Mutating a nanobody against a Paenibacillaceae dehydrogenase

The target was a Paenibacillaceae dehydrogenase, possibly just one domain of it: MKHQAKNQQPELPKARNIRRTCQSELYRAIKRMKVWIPEDKVKAAEKLYFQKVAANLVWIHENRSNRQKQLEWWEAHVCDELVAILEVDRQRFADAFKDAYGG

Starting nanobody, numbered sequentially rather than by an antibody scheme: QVQLVESGGGLVQSGDSLRLSCTASGRDFSLYNMGWYRQAPGKRRELVADILPFDVTNYADSVKGRFTISRDNTKDTVYLQMNSLKPEDTAVYYCNADRGPGAPGYWGKGTQVTVSS

Co-folded model of the target and the binder:
Amino acid sequence: MKHQAKNQQPELPKARNIRRTCQSELYRAIKRMKVWIPEDKVKAAEKLYFQKVAANLVWIHENRSNRQKQLEWWEAHVCDELVAILEVDRQRFADAFKDAYGG
Amino acid sequence: QVQLVESGGGLVQSGDSLRLSCTASGRDFSLYNMGWYRQAPGKRRELVADILPFDVTNYADSVKGRFTISRDNTKDTVYLQMNSLKPEDTAVYYCNADRGPGAPGYWGKGTQVTVSS
Repeated sequence: MKHQAKNQQPELPKARNIRRTCQSELYRAIKRMKVWIPEDKVKAAEKLYFQKVAANLVWIHENRSNRQKQLEWWEAHVCDELVAILEVDRQRFADAFKDAYGG
Repeated sequence: QVQLVESGGGLVQSGDSLRLSCTASGRDFSLYNMGWYRQAPGKRRELVADILPFDVTNYADSVKGRFTISRDNTKDTVYLQMNSLKPEDTAVYYCNADRGPGAPGYWGKGTQVTVSS
């Protein structure tokens, strides 16, 4: 891999890695809620979440060491749209997501 | 600081095509969300199309199948190919760039597109 020492700019994650992370985070939150959700809604939510992360890629990467700040961003900008697609209780979903995100 | 310059607008007939270009002064444009918005007289500015990192694209329902957004990161340029133009596409088209919270978004000055019947 060619060295890019000037500017000290870190490498951004690849699309594949981001998709896997979004899928895993949603799966863990849904599992904690112990509700069944149709697969088409889960797939739509995964797509939306990936798009939100892609749209904020640099900010998320710059804040990758600050989980609390990332959760605040997620709750402010992502949570409601996921709830609309999944058709779940907002507070239960947000709590489940935050609980799963830490661990 | 990013400056955006739109070009390619003009007066055309219904059914014609136009290609809008938006060139950014600056840097790492592959990392920006680039979008085209339009505003017709007396109407609110609306999203027409955007392209996110990893070339994720979104379109307004009114333009799906007729308009295509793309970008060339080697030229720091985003394009809007507008086919099968209709009089209701008449508007000032604005280029937008942003990359999420904690960084400013940028707007171009706009380019007029007029579609006559």

All structures and effects on binding here were computed, so they are plausible guesses and not measurements.

The first design made P101L in the nanobody's CDR3, where proline had rested against target W59 and hydrogen bonded to it through the backbone. Predicted binding was improved, and this became the template, the best design so far. Leucine still touched W59, but its backbone bond went to target N56. Unlike proline, leucine has a backbone NH and more freedom to turn, which may have helped the loop settle.

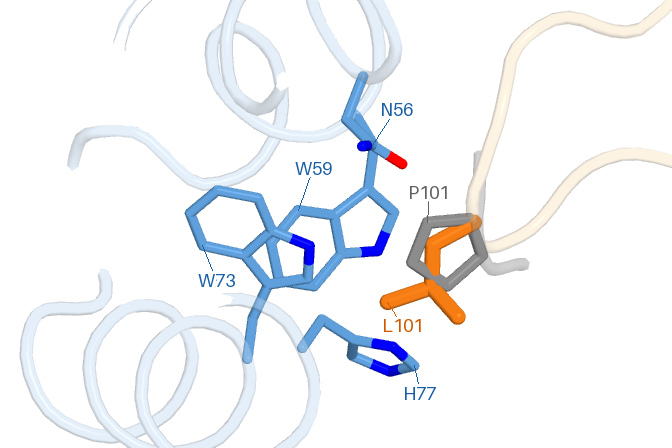
P101L near target N56, W59, W73 and H77, with the old side chain in gray, the new one in orange and target residues in blue. Throughout, dashed lines are the polar contacts of just the one model drawn; the text counts only contacts that most of the models share.

Next came S30R in CDR1 with L101Y. S30 had no lasting target contact, while L101 lay against target W59 and bonded to N56. The pair outperformed the template in silico, and both were kept. R30 found no stable partner, but Y101 retained the backbone bond and reached target W73 and H77 as well as W59. A broad ring plausibly suited this aromatic patch, although the two mutations were not separated.

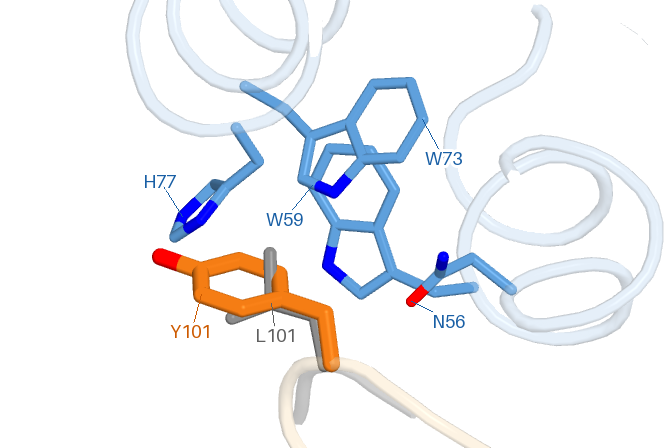
L101Y beside target N56, W59, W73 and H77.

N58D changed a CDR2 asparagine that only grazed target Q51. Predicted binding was reduced, so N58 stayed. The aspartate made no consistent contact, and nanobody P53 and F54 lost their contacts with target A54 and F50, respectively. Trading a hydrogen bond donor for a negative charge may have unsettled the loop.

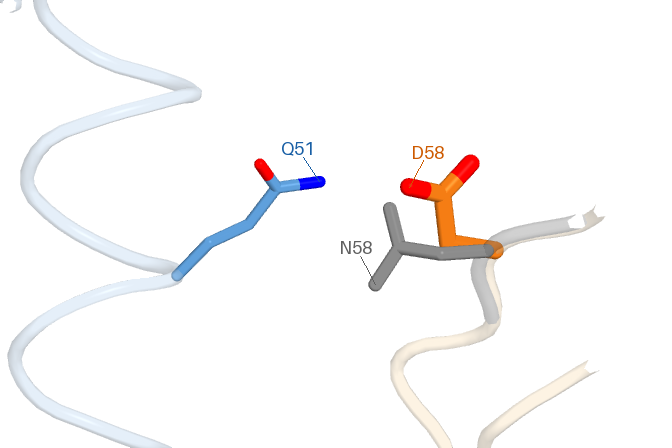
N58D with target Q51.

L52T in CDR2 was combined with G100R in CDR3. L52 had packed against target A55, and G100 had brushed A55 and N56. This design underperformed badly in silico and was dropped. The model could not place it confidently, leaving no new contacts to read. Threonine may have been too short to cover A55, or arginine too bulky for the glycine's place.

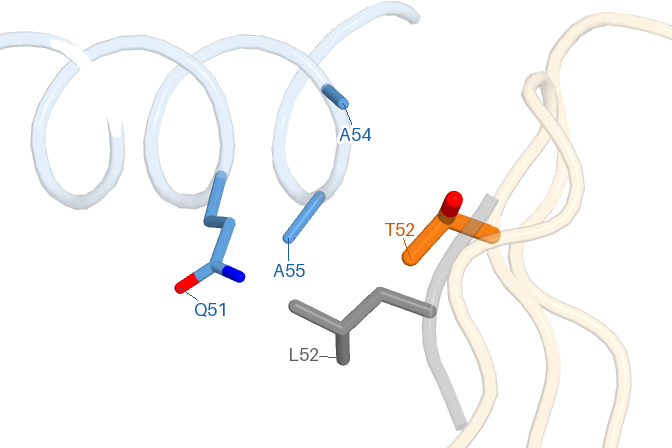
L52T near target Q51, A54 and A55.

Another design paired L52K with F54D, both in CDR2. L52 sat on target A55, and F54 lay among target A15, I18, F50, A54 and L57. Predicted binding was sharply reduced, and neither mutation was kept. No reliable binding arrangement emerged. Both put charges against a largely nonpolar surface, where shedding their water would probably be costly.

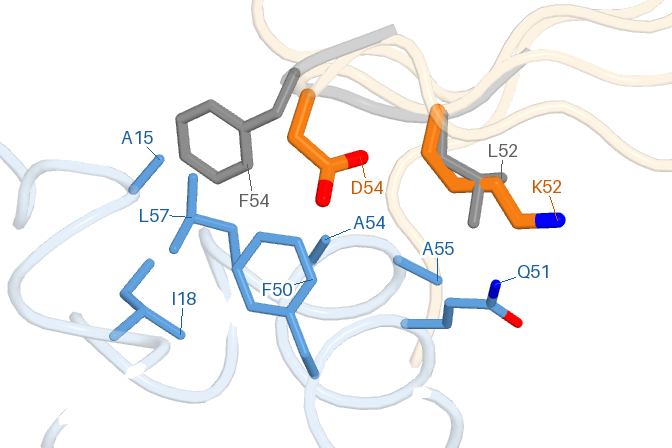
F54D and L52K, laid onto the earlier design's pose, with target A15, I18, F50, Q51, A54, A55 and L57.

N33W replaced a CDR1 asparagine that touched target A55 and hydrogen bonded to its backbone. The variant greatly underperformed the template in silico and was discarded. Its position on the target was uncertain. Tryptophan was probably a poor fit for a spot where a small amide had reached the target's main chain.

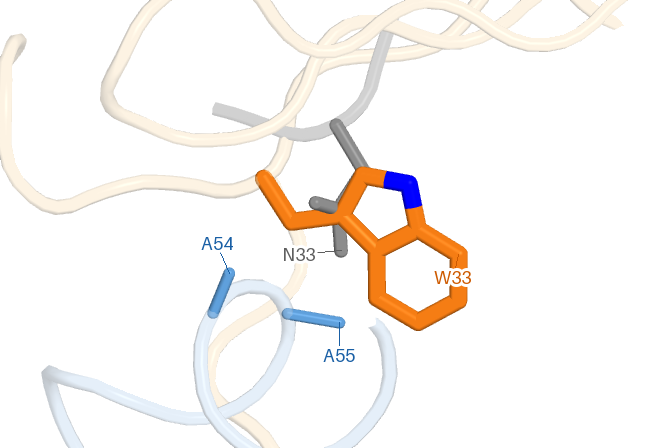
N33W next to target A54 and A55.

P53F altered a CDR2 proline whose only packing partner was target A54. Here predicted binding was improved, giving a new template. The phenylalanine kept A54 and added target L12, L57 and V58, apparently covering a hydrophobic patch that proline could not reach. Elsewhere in the nanobody, L52 picked up target A54, and R30 now touched and hydrogen bonded to target Q9.

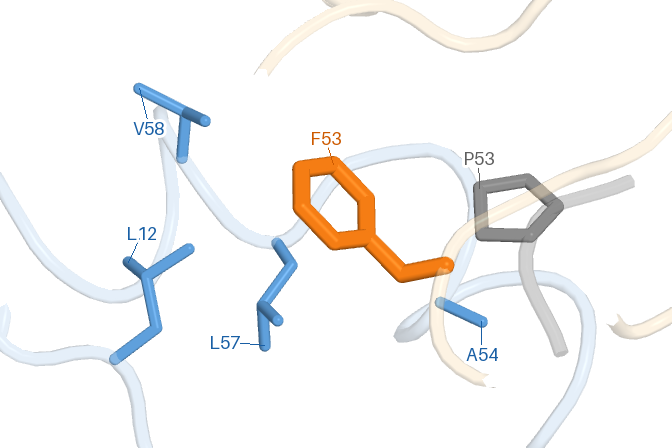
P53F among target L12, A54, L57 and V58.

R30S then restored the original CDR1 serine in place of the arginine bonded to target Q9. Predicted binding was strongly reduced, so R30 remained. Serine made no lasting contact, presumably being too short to reach that target loop. Arginine thus mattered in this template, even though it had shown no stable contact when introduced.

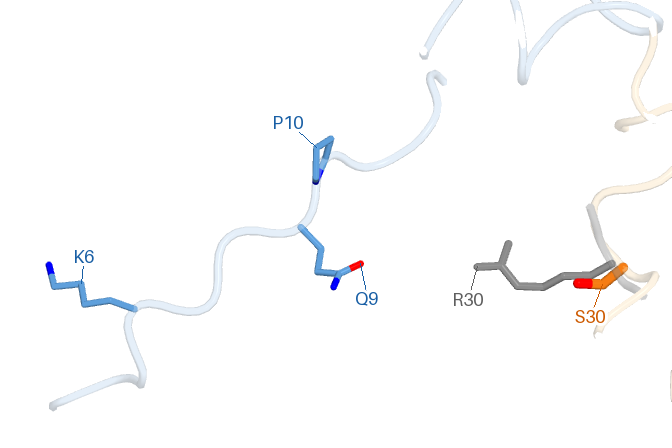
R30S near target K6, Q9 and P10.

D98N and A103G changed two CDR3 residues, neither in regular contact with the target. Together they outperformed the template in silico and were carried forward. The new residues made no regular contact either, so the contacts did not explain the gain. Removing a negative charge or loosening the loop might have contributed.

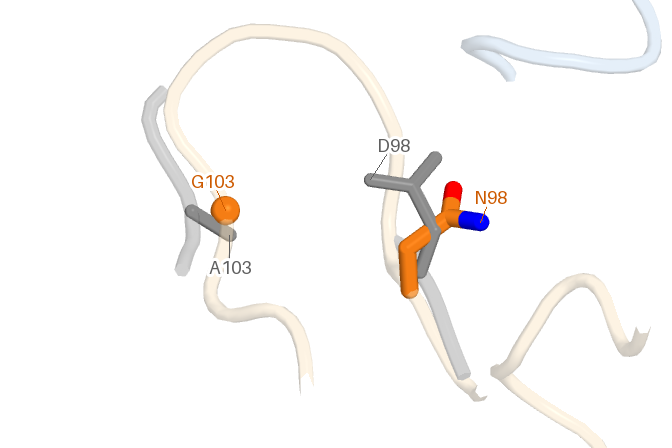
D98N and A103G, with no target residue close enough to be drawn.

R30S was tried again, this time with Y101T. In this template R30 only skimmed target Q9, while Y101 lay against target W59, W73 and H77 and bonded to N56 through its backbone. The design underperformed in silico and was set aside. S30 had no stable partner. T101 kept the backbone bond and added a hydrogen bond to N56, but lost the aromatic packing. The extra bond apparently did not make up for the combined losses.

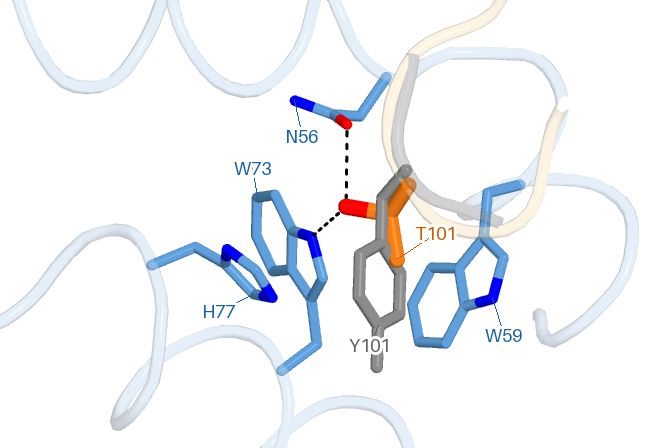
Y101T with target N56, W59, W73 and H77.

F54V was paired with Y101G. F54 had contacted target K14, A15, I18, F50, A54 and L57, and Y101 had covered the patch around target W59. Predicted binding was greatly reduced, leaving the template in place. Valine reached only I18, and glycine retained just the backbone bond to target N56. Nanobody L31 also lost target P10, and F53 lost target A54. Shrinking both aromatic residues probably removed too much buried surface, though their shares could not be told apart.

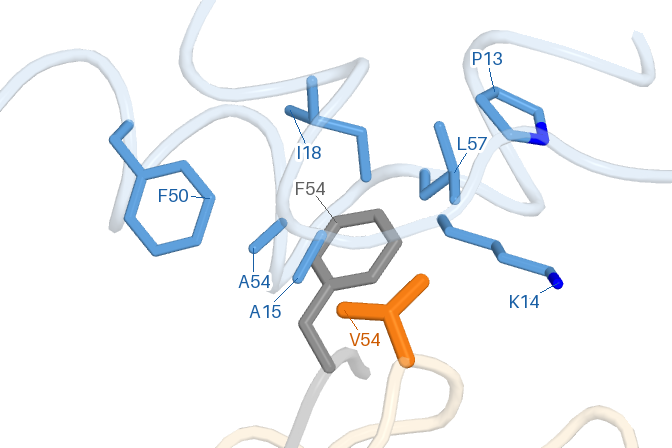
F54V with target P13, K14, A15, I18, F50, A54 and L57.

N33Q and L52N followed. N33 had bonded to the backbone of target A55, and L52 had rested on target A54 and A55. In silico the pair underperformed by a wide margin and was not retained. The model settled on no trustworthy complex. Glutamine's extra length may have misplaced the amide, while asparagine at 52 would have offered a polar group to the alanines' methyl groups.

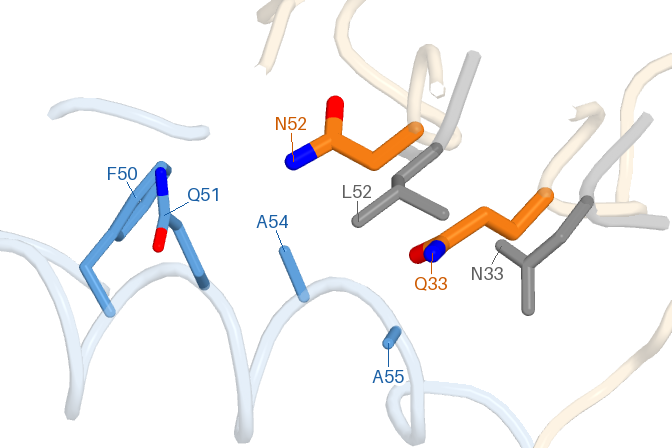
L52N and N33Q near target F50, Q51, A54 and A55.

The next design combined L31F in CDR1 with V56K in CDR2. L31 had touched target P10 and V58, and the nanobody's V56 had touched target F50 and Q51. Predicted binding was much reduced, and both were dropped. With no dependable placement to inspect, crowding by the ring and a charge beside F50 were both possible causes.

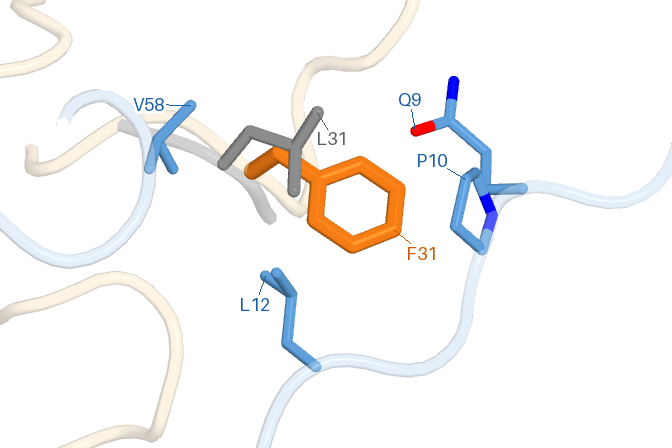
L31F beside target Q9, P10, L12 and V58.

L52S changed only the CDR2 leucine that covered target A54 and A55. It underperformed heavily in silico, so leucine stayed. Serine made just a glancing contact with A54. This isolated position 52 and suggested that it needed nonpolar bulk, consistent with the earlier designs carrying threonine, lysine or asparagine there.

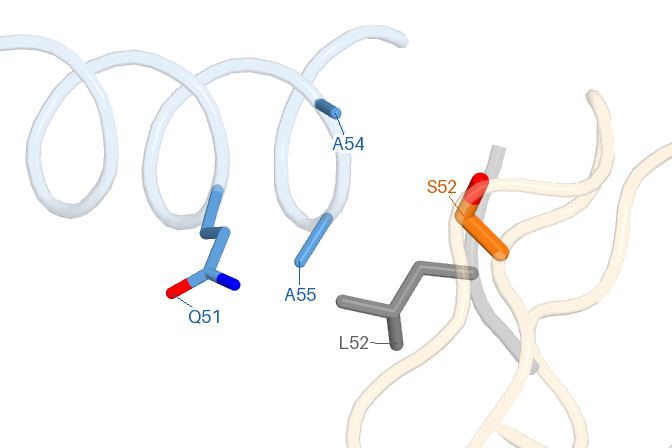
L52S near target Q51, A54 and A55.

Y101R swapped out the CDR3 tyrosine lying against target W59, W73 and H77. Predicted binding was reduced, and tyrosine was retained. Arginine preserved the backbone bond to target N56 and packed against both tryptophans, but missed H77. Its flat, charged tip can lie against aromatic rings, yet the flexible side chain seemed only a partial substitute.

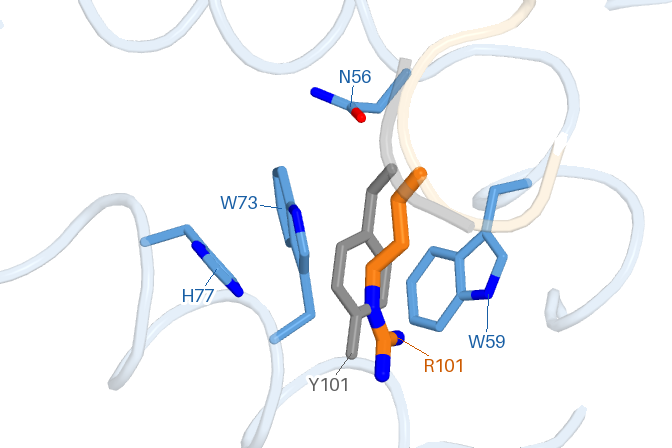
Y101R against target N56, W59, W73 and H77.

N33S was combined with Y101I. N33 had supplied the bond to target A55, and Y101 the packing on target W59, W73 and H77. This design markedly underperformed in silico and was not adopted. Serine lost the bond and only brushed target A54 and A55, and nanobody L31 lost target P10. Isoleucine kept tyrosine's contacts and also packed against target N56. That pointed toward N33S as the larger problem, without isolating it.

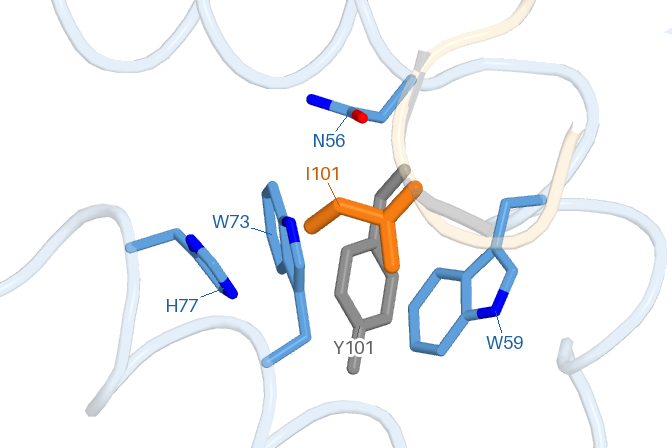
Y101I with target N56, W59, W73 and H77.

The best design overall carried S30R, P53F, D98N, P101Y and A103G. It far outperformed the starting nanobody in silico, and its interface was predicted with confidence.

Final sequence: QVQLVESGGGLVQSGDSLRLSCTASGRDFRLYNMGWYRQAPGKRRELVADILFFDVTNYADSVKGRFTISRDNTKDTVYLQMNSLKPEDTAVYYCNANRGYGGPGYWGKGTQVTVSS

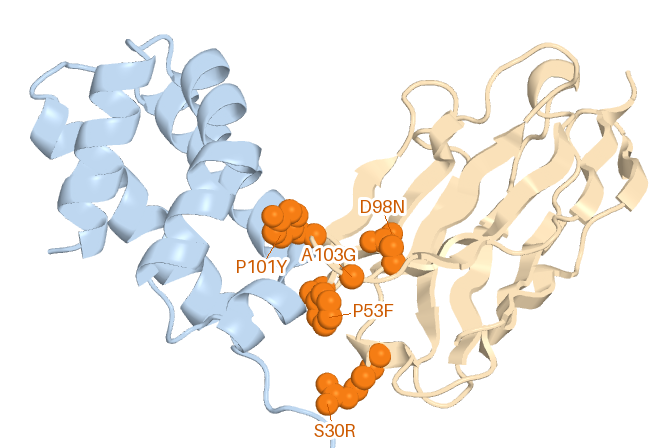
The whole final complex, with the target in pale blue, the nanobody in pale orange and side chains that differ from the start as orange spheres.

For this target, the predictions favored a hydrophobic CDR2 laid across the helical surface. That meant leucine at 52 over target A54 and A55, phenylalanine at 53 reaching L12, L57 and V58, and phenylalanine at 54 among A15, I18, F50 and L57. Nanobody L31 and V56 added nonpolar contacts on either side, though neither was tested alone. In CDR3, tyrosine was favored at 101, with its ring against target W59, W73 and H77 and its backbone bonded to N56.

The favored polar residues were asparagine at 33 for the backbone of target A55, asparagine at 58, which bonded to target Q51 in the final model, and arginine at 30 near target Q9. N98 and G103 helped as a pair for unclear reasons. The predictions argued against small or polar residues at 52, charges within the hydrophobic patch, aspartate at 58, resizing N33, and giving up the aromatic rings at 54 and 101.